# Reading a minibinder interface, mutation by mutation

Let us begin with an isoleucine. It lay on a strand of our target, a lipocalin-like protein from Chitinophagaceae, and leucine, phenylalanine and arginine side chains from the starting binder all converged on it. That binder was a 63-residue minibinder, which met the target with two helices and their neighbouring loops.

The target: MKLTKKMQAFVLTALLASGAFFFTGCSKDPVVTKSQHELMFDYLTSELGNKQWFLKAIYVNGVLQPLTDAQKKYYKTYTRSLSPAFSATFLDDDGNRGTARLLSQLQLKETITNGPLGGTVRDYIILELKEKSMDLEISNPPGYPTQIVREVYYAN

The starting binder: PLTIDSYIFRLRRLIALYRRYAENPDADSEAVVAEAEQMIREILAKIIYLRRSGEFEEEEEEA

Predicted structure:
């Protein structure tokens, strides 16, 4: 009697250890297989693969800055790329173009490819990325050589 | 380069991110927690270096 339940647990463990663990994957669990990394990329670019983000706020070393007139209308548009995975192109309000890679849940890397800022790399730490809000932080970007800058965006 | 106060600000931010992912794990949180921990270690090393190397701005000026 006691061995029957322990034998059942042992058999289940042996099946899992033998590499048959995918037999549970065949049942199409209600848990969506989309990772948080994939979900965040969908938030960044939308299901349609193109999404515009409007600047809402800038903080320098944690201190909220008044936005300039140019900053009040600033936006970036991300367009999903077919390859590599988790990549997009961007075009901003100033006409800067570039590439973006969502490297992980924590890091977004942008490279500007045109104009006088061509070659600039922006290594963002992602504080939040949801359907309508994006909160990014970057160390010593151009114009802020000793400071931490946080850029807060919204989407419609 | 960042000032030491800016590195301390970044460190506090990274610790908050580490805690958020470590306390609410999902299927791929193990990798992001490890990534955050490595970033924290790198920032700590920079803070320690700056304190020991005498690259504090106050050591160059007596004012």
């Amino acid at each position: 009697m006691k061995l029957t339940k322990k034998m059942q647990a042992f058999v289940l463990t042996a099946l899992l250890a033998s590499g048959a663990f995918f037999f549970t994957g065949c049942s199409k669990d209600p848990v969506v297989t989309k990772s948080q990394h994939e979900l965040m990329f969908d938030y960044l670019t939308s299901e349609l693969g193109n999404k515009q983000w409007f600047l809402k706020a800038i903080y320098v070393n944690g201190v909220l800055q008044p936005l300039t007139d140019a900053q009040k209308k600033y936006y970036k548009t991300y367009t999903r790329s077919l390859s590599p995975a988790f990549s997009a192109t961007f075009l901003d309000d100033d006409g800067n173009r570039g590439t973006a890679r969502l490297l992980s849940q924590l890091q977004l890397k942008e490279t500007i490819t045109n104009g006088p800022l061509g070659g600039t790399v922006r290594d963002y730490i992602i504080l939040e990325l949801k359907e309508k809000s994006m909160d990014l932080e970057i160390s010593n970007p151009p114009g802020y050589p000793t400071q931490i800058v946080r850029e807060v965006y919204y989407a419609n | 380069p960042l000032t030491i106060d800016s590195y301390i600000f970044r460190l506090r931010r990274l610790i908050a991110l580490y805690r958020r992912y470590a306390e609410n794990p999902d299927a791929d949180s193990e990798a992001v927690v490890a990534e955050a921990e490595q970033m924290i270690r790198e920032i700590l090393a920079k803070i320690i270096y700056l304190r020991r190397s005498g690259e504090f701005e106050e050591e160059e000026e007596e004012a």

All the structures and binding effects here were computed, and would need experiments to confirm them. In each trial a script mutated the binder, starting from the best version so far, which I will call the working design.

## Phenylalanine 9 to isoleucine

Against the target, the phenylalanine 9 to isoleucine form was predicted to perform far worse than the working design. On the first helix, Phe9 had rested against the target's Asn61, Gly62 and Ile148, whereas the variant could not be placed reliably. Isoleucine is also hydrophobic, so the reach and flat face of the ring probably mattered.

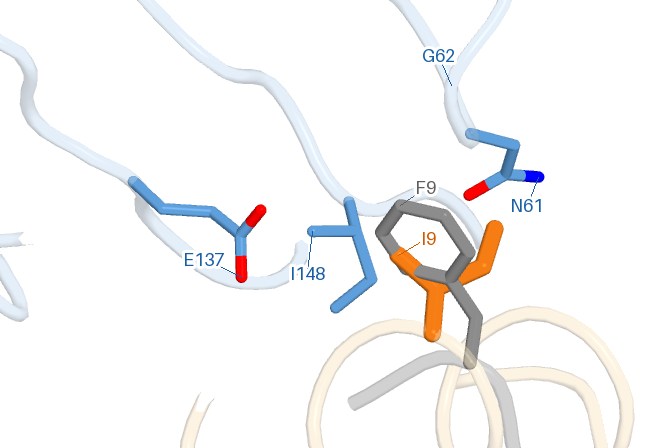
Phenylalanine 9 to isoleucine, overlaid on the earlier pose, with the old side chain gray, the new one orange, and target Asn61, Gly62, Glu137 and Ile148 blue. In every panel, a dashed line is a polar contact in that particular model; the text counts only contacts that most of the models share.

## Glutamate 35 to tyrosine

In silico, the affinity of the glutamate 35 to tyrosine variant declined sharply. From the second helix, Glu35 had hydrogen-bonded to the target's Ser104 and Gln107 and leaned on Leu106. No dependable pose emerged with tyrosine, whose bulky ring presumably could not reproduce the carboxylate's bonds.

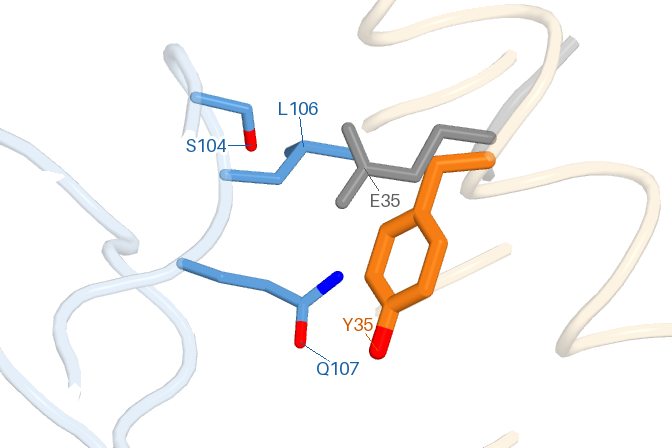
Glutamate 35 to tyrosine, overlaid on the earlier pose beside target Ser104, Leu106 and Gln107.

## Threonine 3 to glutamine

The predicted affinity of the threonine 3 to glutamine variant came out far behind the working design. Thr3, in the binder's opening loop, had only grazed the target's Thr146, yet the variant had no convincing pose. So light a contact did not explain the loss.

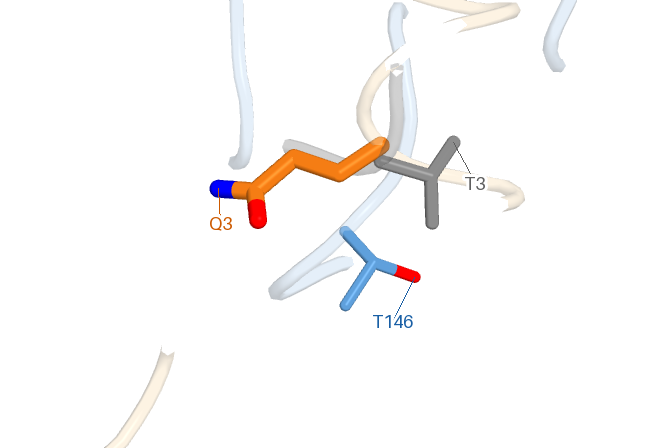
Threonine 3 to glutamine, overlaid on the earlier pose beside target Thr146.

## Threonine 3 to leucine and tyrosine 21 to glutamine

With threonine 3 to leucine and tyrosine 21 to glutamine together, modelled binding was far weaker. Thr3 had brushed the target's Thr146, and Tyr21, on the first helix, had lain against its Gln105 and Leu106. The variant's placement was uncertain, and either mutation could have been responsible.

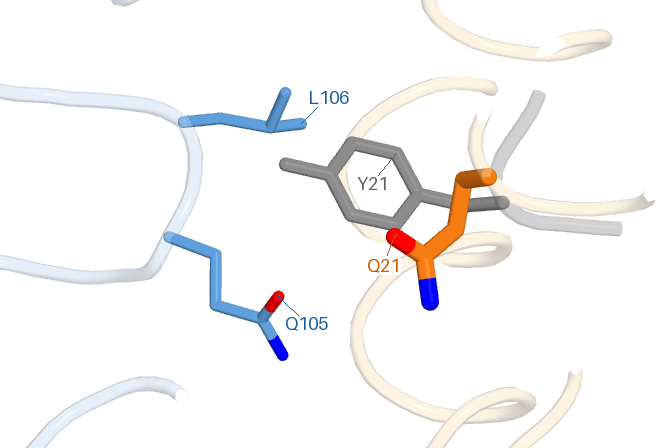
Tyrosine 21 to glutamine, overlaid on the earlier pose beside target Gln105 and Leu106.

## Proline 1 to aspartate and arginine 13 to phenylalanine

Under proline 1 to aspartate and arginine 13 to phenylalanine, predicted binding was far worse. The terminal Pro1 had skimmed the target's Asn140, Pro145 and Thr146. Arg13, on the first helix, had touched the target's Leu127 and formed a salt bridge with Glu137, despite the like charge of Arg150 nearby. No reliable pose remained. Losing the bridge was a plausible cause, though the mutations were not separated.

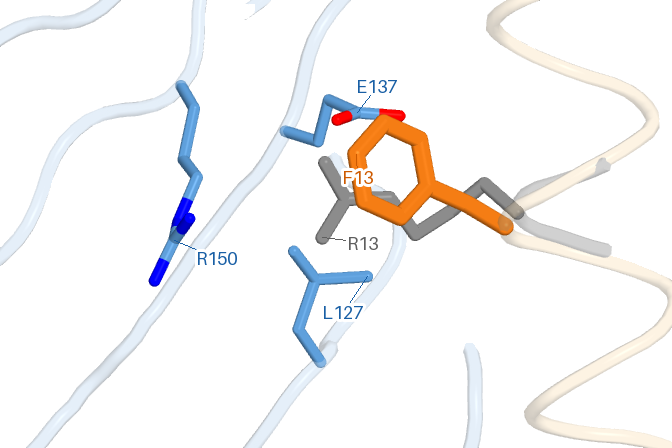
Arginine 13 to phenylalanine, overlaid on the earlier pose beside target Leu127, Glu137 and Arg150.

## Leucine 2 to glutamine

The leucine 2 to glutamine form was predicted to perform far worse than the working design. From the opening loop, Leu2 had nestled among the target's Ser139, Asn140, Thr146, Gln147 and Ile148. The variant found no clear position, perhaps because a polar amide is costly to bury there.

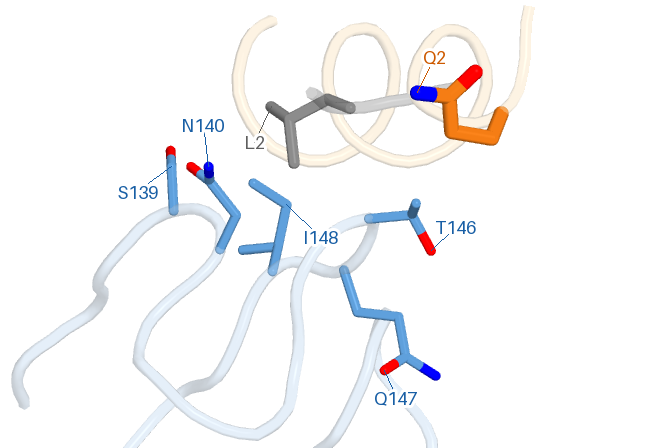
Leucine 2 to glutamine, overlaid on the earlier pose beside target Ser139, Asn140, Thr146, Gln147 and Ile148.

## Valine 33 to alanine

In silico, the affinity of the valine 33 to alanine variant improved over the working design. Neither side chain at this second-helix position touched the target steadily. Elsewhere, the binder's Thr3 gained a backbone-to-backbone hydrogen bond with target Thr146, while its Asp28 lost a hydrogen bond to target Gln105. The benefit was presumably indirect, since alanine suits a helix better than valine does. Ala33 was carried forward.

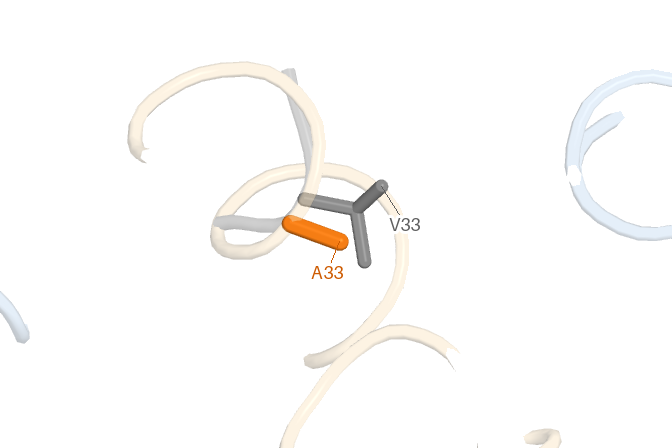
Valine 33 to alanine, with the old binder overlaid on the new pose and no target residue near enough to draw.

## Leucine 2 to tyrosine

The computed affinity of the leucine 2 to tyrosine variant came out far behind. Leucine's fit among the target's Ser139, Asn140 and Thr146 through Ile148 gave way to an unresolved pose. Taken with the glutamine result, this suggested a niche for a nonpolar side chain of moderate size.

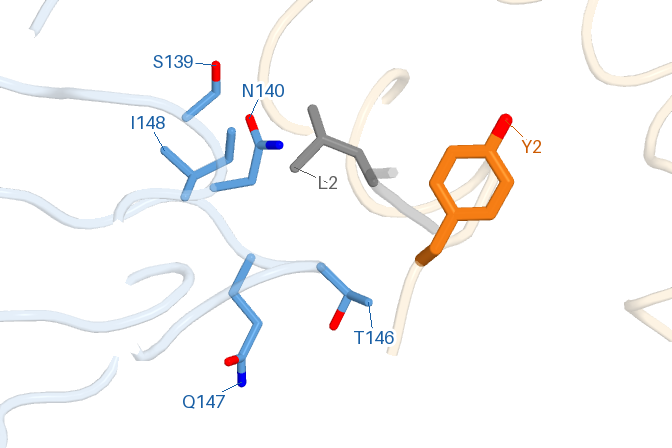
Leucine 2 to tyrosine, overlaid on the earlier pose beside target Ser139, Asn140, Thr146, Gln147 and Ile148.

## Glutamate 30 to arginine and valine 32 to alanine

With glutamate 30 to arginine and valine 32 to alanine, both on the second helix, predicted binding was stronger. Position 30 made no lasting contact before or after. Val32 had touched the target's Gln105 and Leu106, whereas Ala32 reached only Gln105.

Nearby, the binder's Asp28 gained packing against target Gln36 and a backbone hydrogen bond to Gln105. Its Thr3 lost the bond to target Thr146, and its Arg10 lost a salt bridge to target Glu137. A smaller side chain may have let the helix settle differently, but this trial alone could not assign credit. Both mutations were kept.

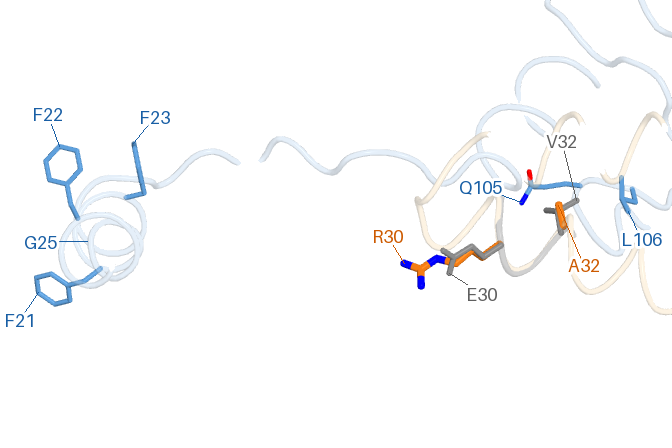
Valine 32 to alanine and glutamate 30 to arginine, with target Phe21, Phe22, Phe23, Gly25, Gln105 and Leu106.

## Proline 1 to methionine

Under proline 1 to methionine, modelled binding was better. Where proline had only skimmed the surface, Met1 formed a backbone-to-backbone hydrogen bond with the target's Pro145. The gain may therefore have come from freeing the backbone of proline's ring, more than from methionine's side chain. Met1 joined the working design.

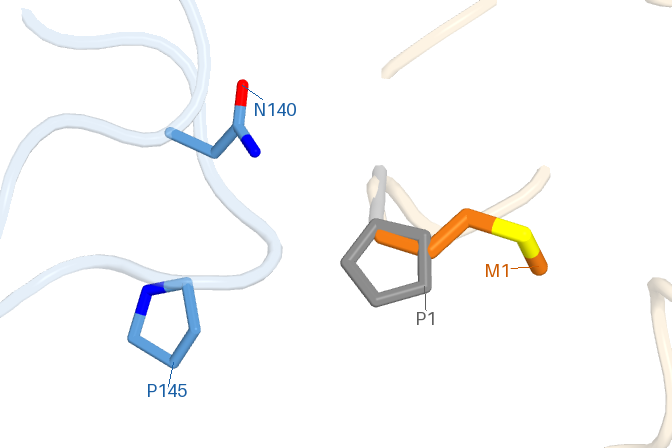
Proline 1 to methionine, with target Asn140 and Pro145.

## Arginine 13 to tyrosine

The arginine 13 to tyrosine form was predicted to perform worse than the working design. Tyrosine still lay against the target's Leu127 and Glu137 and also reached Ile148 and Arg150, but the salt bridge was gone, and the binder's Asp28 lost touch with target Ser35. Apparently the charge pair was worth more than wider packing and relief from the neighbouring positive charge.

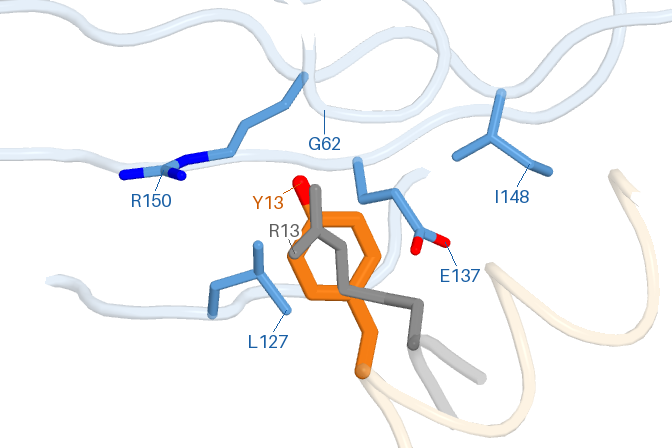
Arginine 13 to tyrosine, with target Gly62, Leu127, Glu137, Ile148 and Arg150.

## Methionine 39 to serine

In silico, the affinity of the methionine 39 to serine variant fell steeply. On the working design's second helix, Met39 had covered the target's Leu106 and Gln107. The variant had no trustworthy pose, and serine was probably too short and polar to replace that packing.

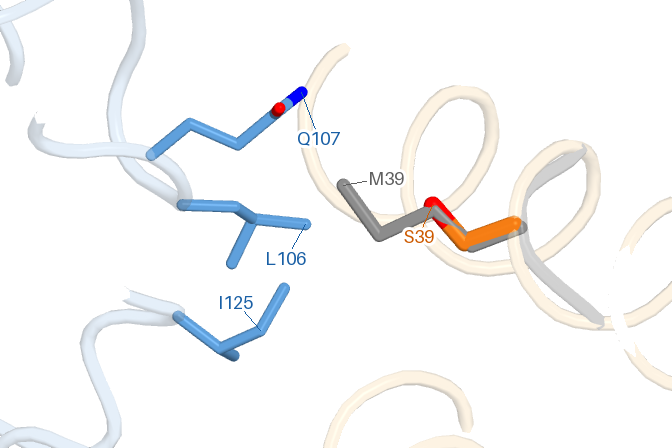
Methionine 39 to serine, overlaid on the earlier pose beside target Leu106, Gln107 and Ile125.

## Arginine 20 to serine

The predicted affinity of the arginine 20 to serine variant came out about even with the working design. Arg20, on the first helix, had hydrogen-bonded to the backbone of the target's Leu127, while serine made no persistent contact. That bond seemed dispensable, though Arg20 stayed.

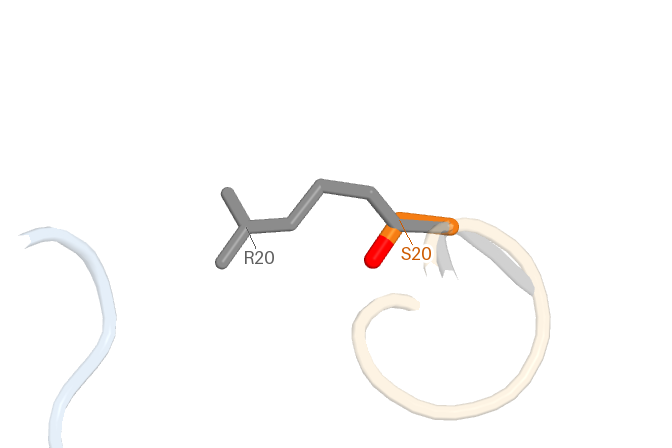
Arginine 20 to serine, with the old binder overlaid on the new pose and no target residue near enough to draw.

## Alanine 63 to serine

With alanine 63 to serine, computed binding was roughly equivalent. The last residue of the binder's tail did not engage the target in either form, and alanine was retained.

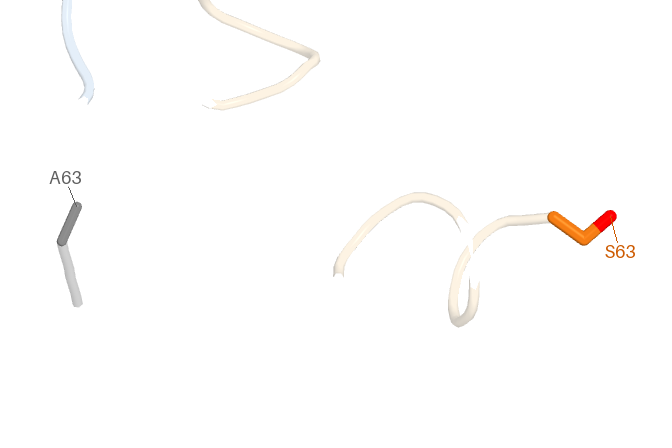
Alanine 63 to serine, with the old binder overlaid on the new pose and no target residue in drawing range.

## Glutamate 59 to valine

Under glutamate 59 to valine, predicted binding was worse. This tail position had no stable contact before or after, so the contacts offered no explanation. Glu59 stayed.

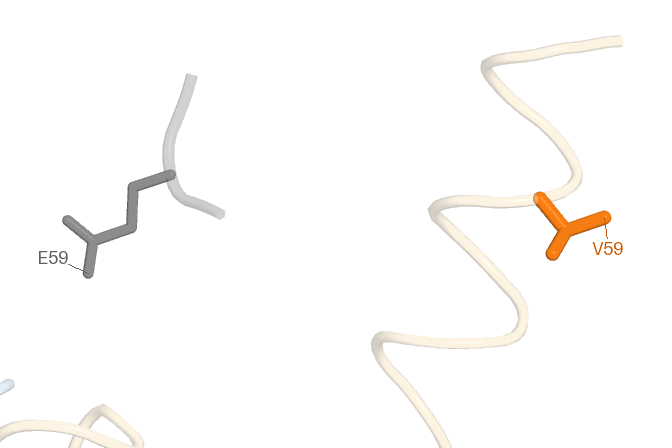
Glutamate 59 to valine, with the old binder overlaid on the new pose and no target residue close enough to show.

## Serine 6 to aspartate

The serine 6 to aspartate form was predicted to perform far worse than the working design. On the first helix, Ser6 had hydrogen-bonded to the target's Asn61 and the backbone of Thr146. Aspartate merely brushed those residues and Ile148. The binder's Met1 also lost its bond to target Pro145, and its Leu2 slipped from target Asn140. A carboxylate cannot donate a hydrogen bond as a hydroxyl can, which may have loosened this whole end.

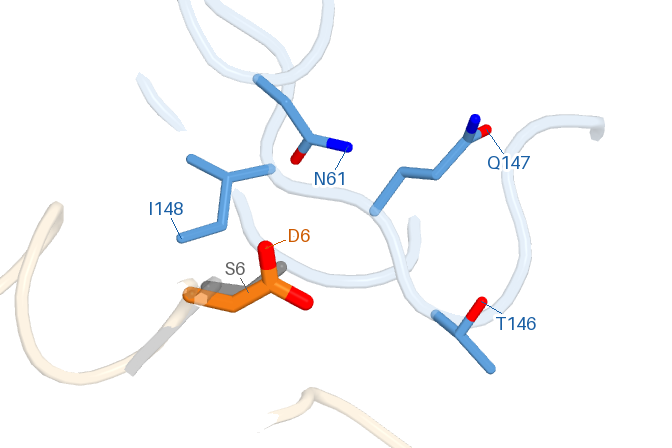
Serine 6 to aspartate, with target Asn61, Thr146, Gln147 and Ile148.

## Alanine 31 to serine and methionine 39 to glutamate

In silico, affinity with alanine 31 to serine and methionine 39 to glutamate declined. On the second helix, position 31 lost its faint touch on target Gln105, and position 39 traded packing on target Leu106 and Gln107 for a hydrogen bond to Gln107.

The binder's Tyr21 gained packing on target Gln105 and a bond to its backbone, and the binder's Asp28 bonded to the backbone of target His37. However, Asp28 stopped packing against target Gln36, and Met1 lost its bond to target Pro145. The new polar contacts perhaps failed to repay the lost packing, though neither mutation was tested alone. Neither was kept.

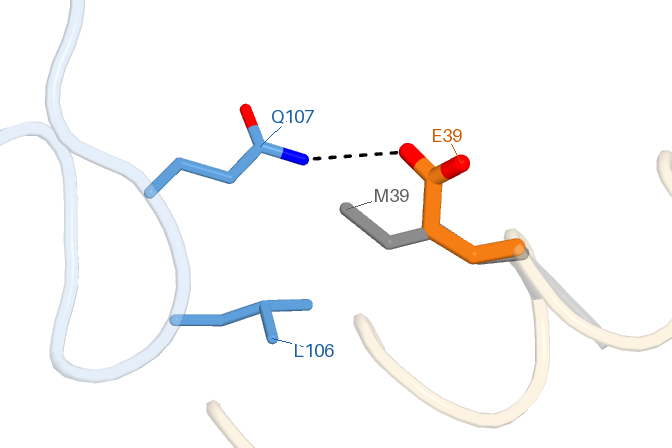
Methionine 39 to glutamate, with the old binder overlaid on the new pose beside target Leu106 and Gln107.

## Alanine 32 to valine

The predicted affinity of the alanine 32 to valine variant came out far behind the working design. Valine kept the contact with target Gln105 and regained Leu106, but the binder's Leu2, Tyr21 and Asp28 lost their packing on the target's Asn140, Leu106 and Ser35, respectively. Because Arg30 remained, this reversal isolated alanine's value in the working design. Valine's branched bulk may have shifted the binder's seating.

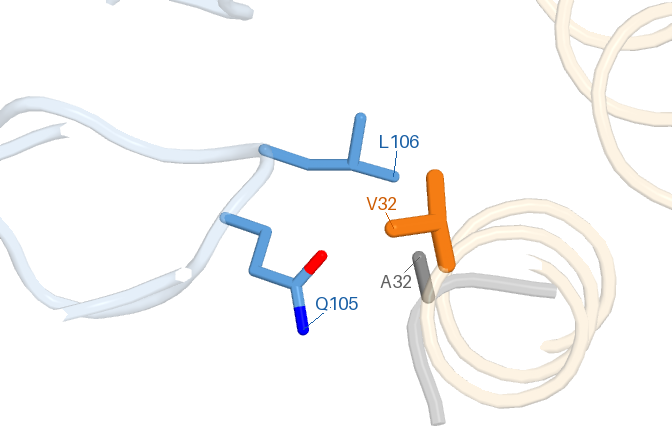
Alanine 32 to valine, with target Gln105 and Leu106.

## What this target wanted

The best design overall combined proline 1 to methionine, glutamate 30 to arginine, valine 32 to alanine and valine 33 to alanine. It was predicted to bind far better than the start, with a confidently modelled interface.

The final binder: MLTIDSYIFRLRRLIALYRRYAENPDADSRAAAAEAEQMIREILAKIIYLRRSGEFEEEEEEA

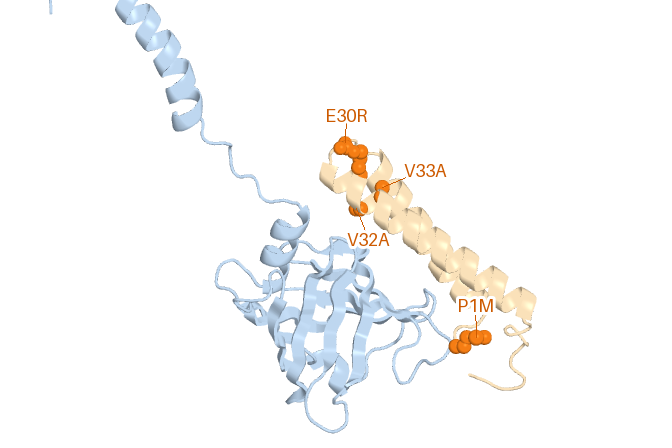
The whole final complex, with the target pale blue, the binder pale orange, and side chains that differ from the start as orange spheres.

So what should we take away? Around the target's Ile148, the predictions favored a medium-sized hydrophobic leucine at binder position 2, a small hydrogen-bond donor at 6 and an aromatic ring at 9. They preferred a positive charge at 13, facing target Glu137. The binder's Arg10 also lay on target Ile125 and Ile148, but was never varied. Around the target's Leu106 and Gln107, they favored a hydrogen-bonding glutamate at 35 and a long nonpolar side chain at 39.

The predicted gains came from outside these anchors, with small alanines at 32 and 33 and methionine replacing proline at 1; Arg30's own contribution remained unknown. The predictions argued against replacing Thr3 or Glu59, for reasons the contacts left unclear. Above all, they favored keeping the anchors intact and avoiding polar or oversized residues at 2, a negative charge at 6, branched bulk at 32 and a short polar residue at 39.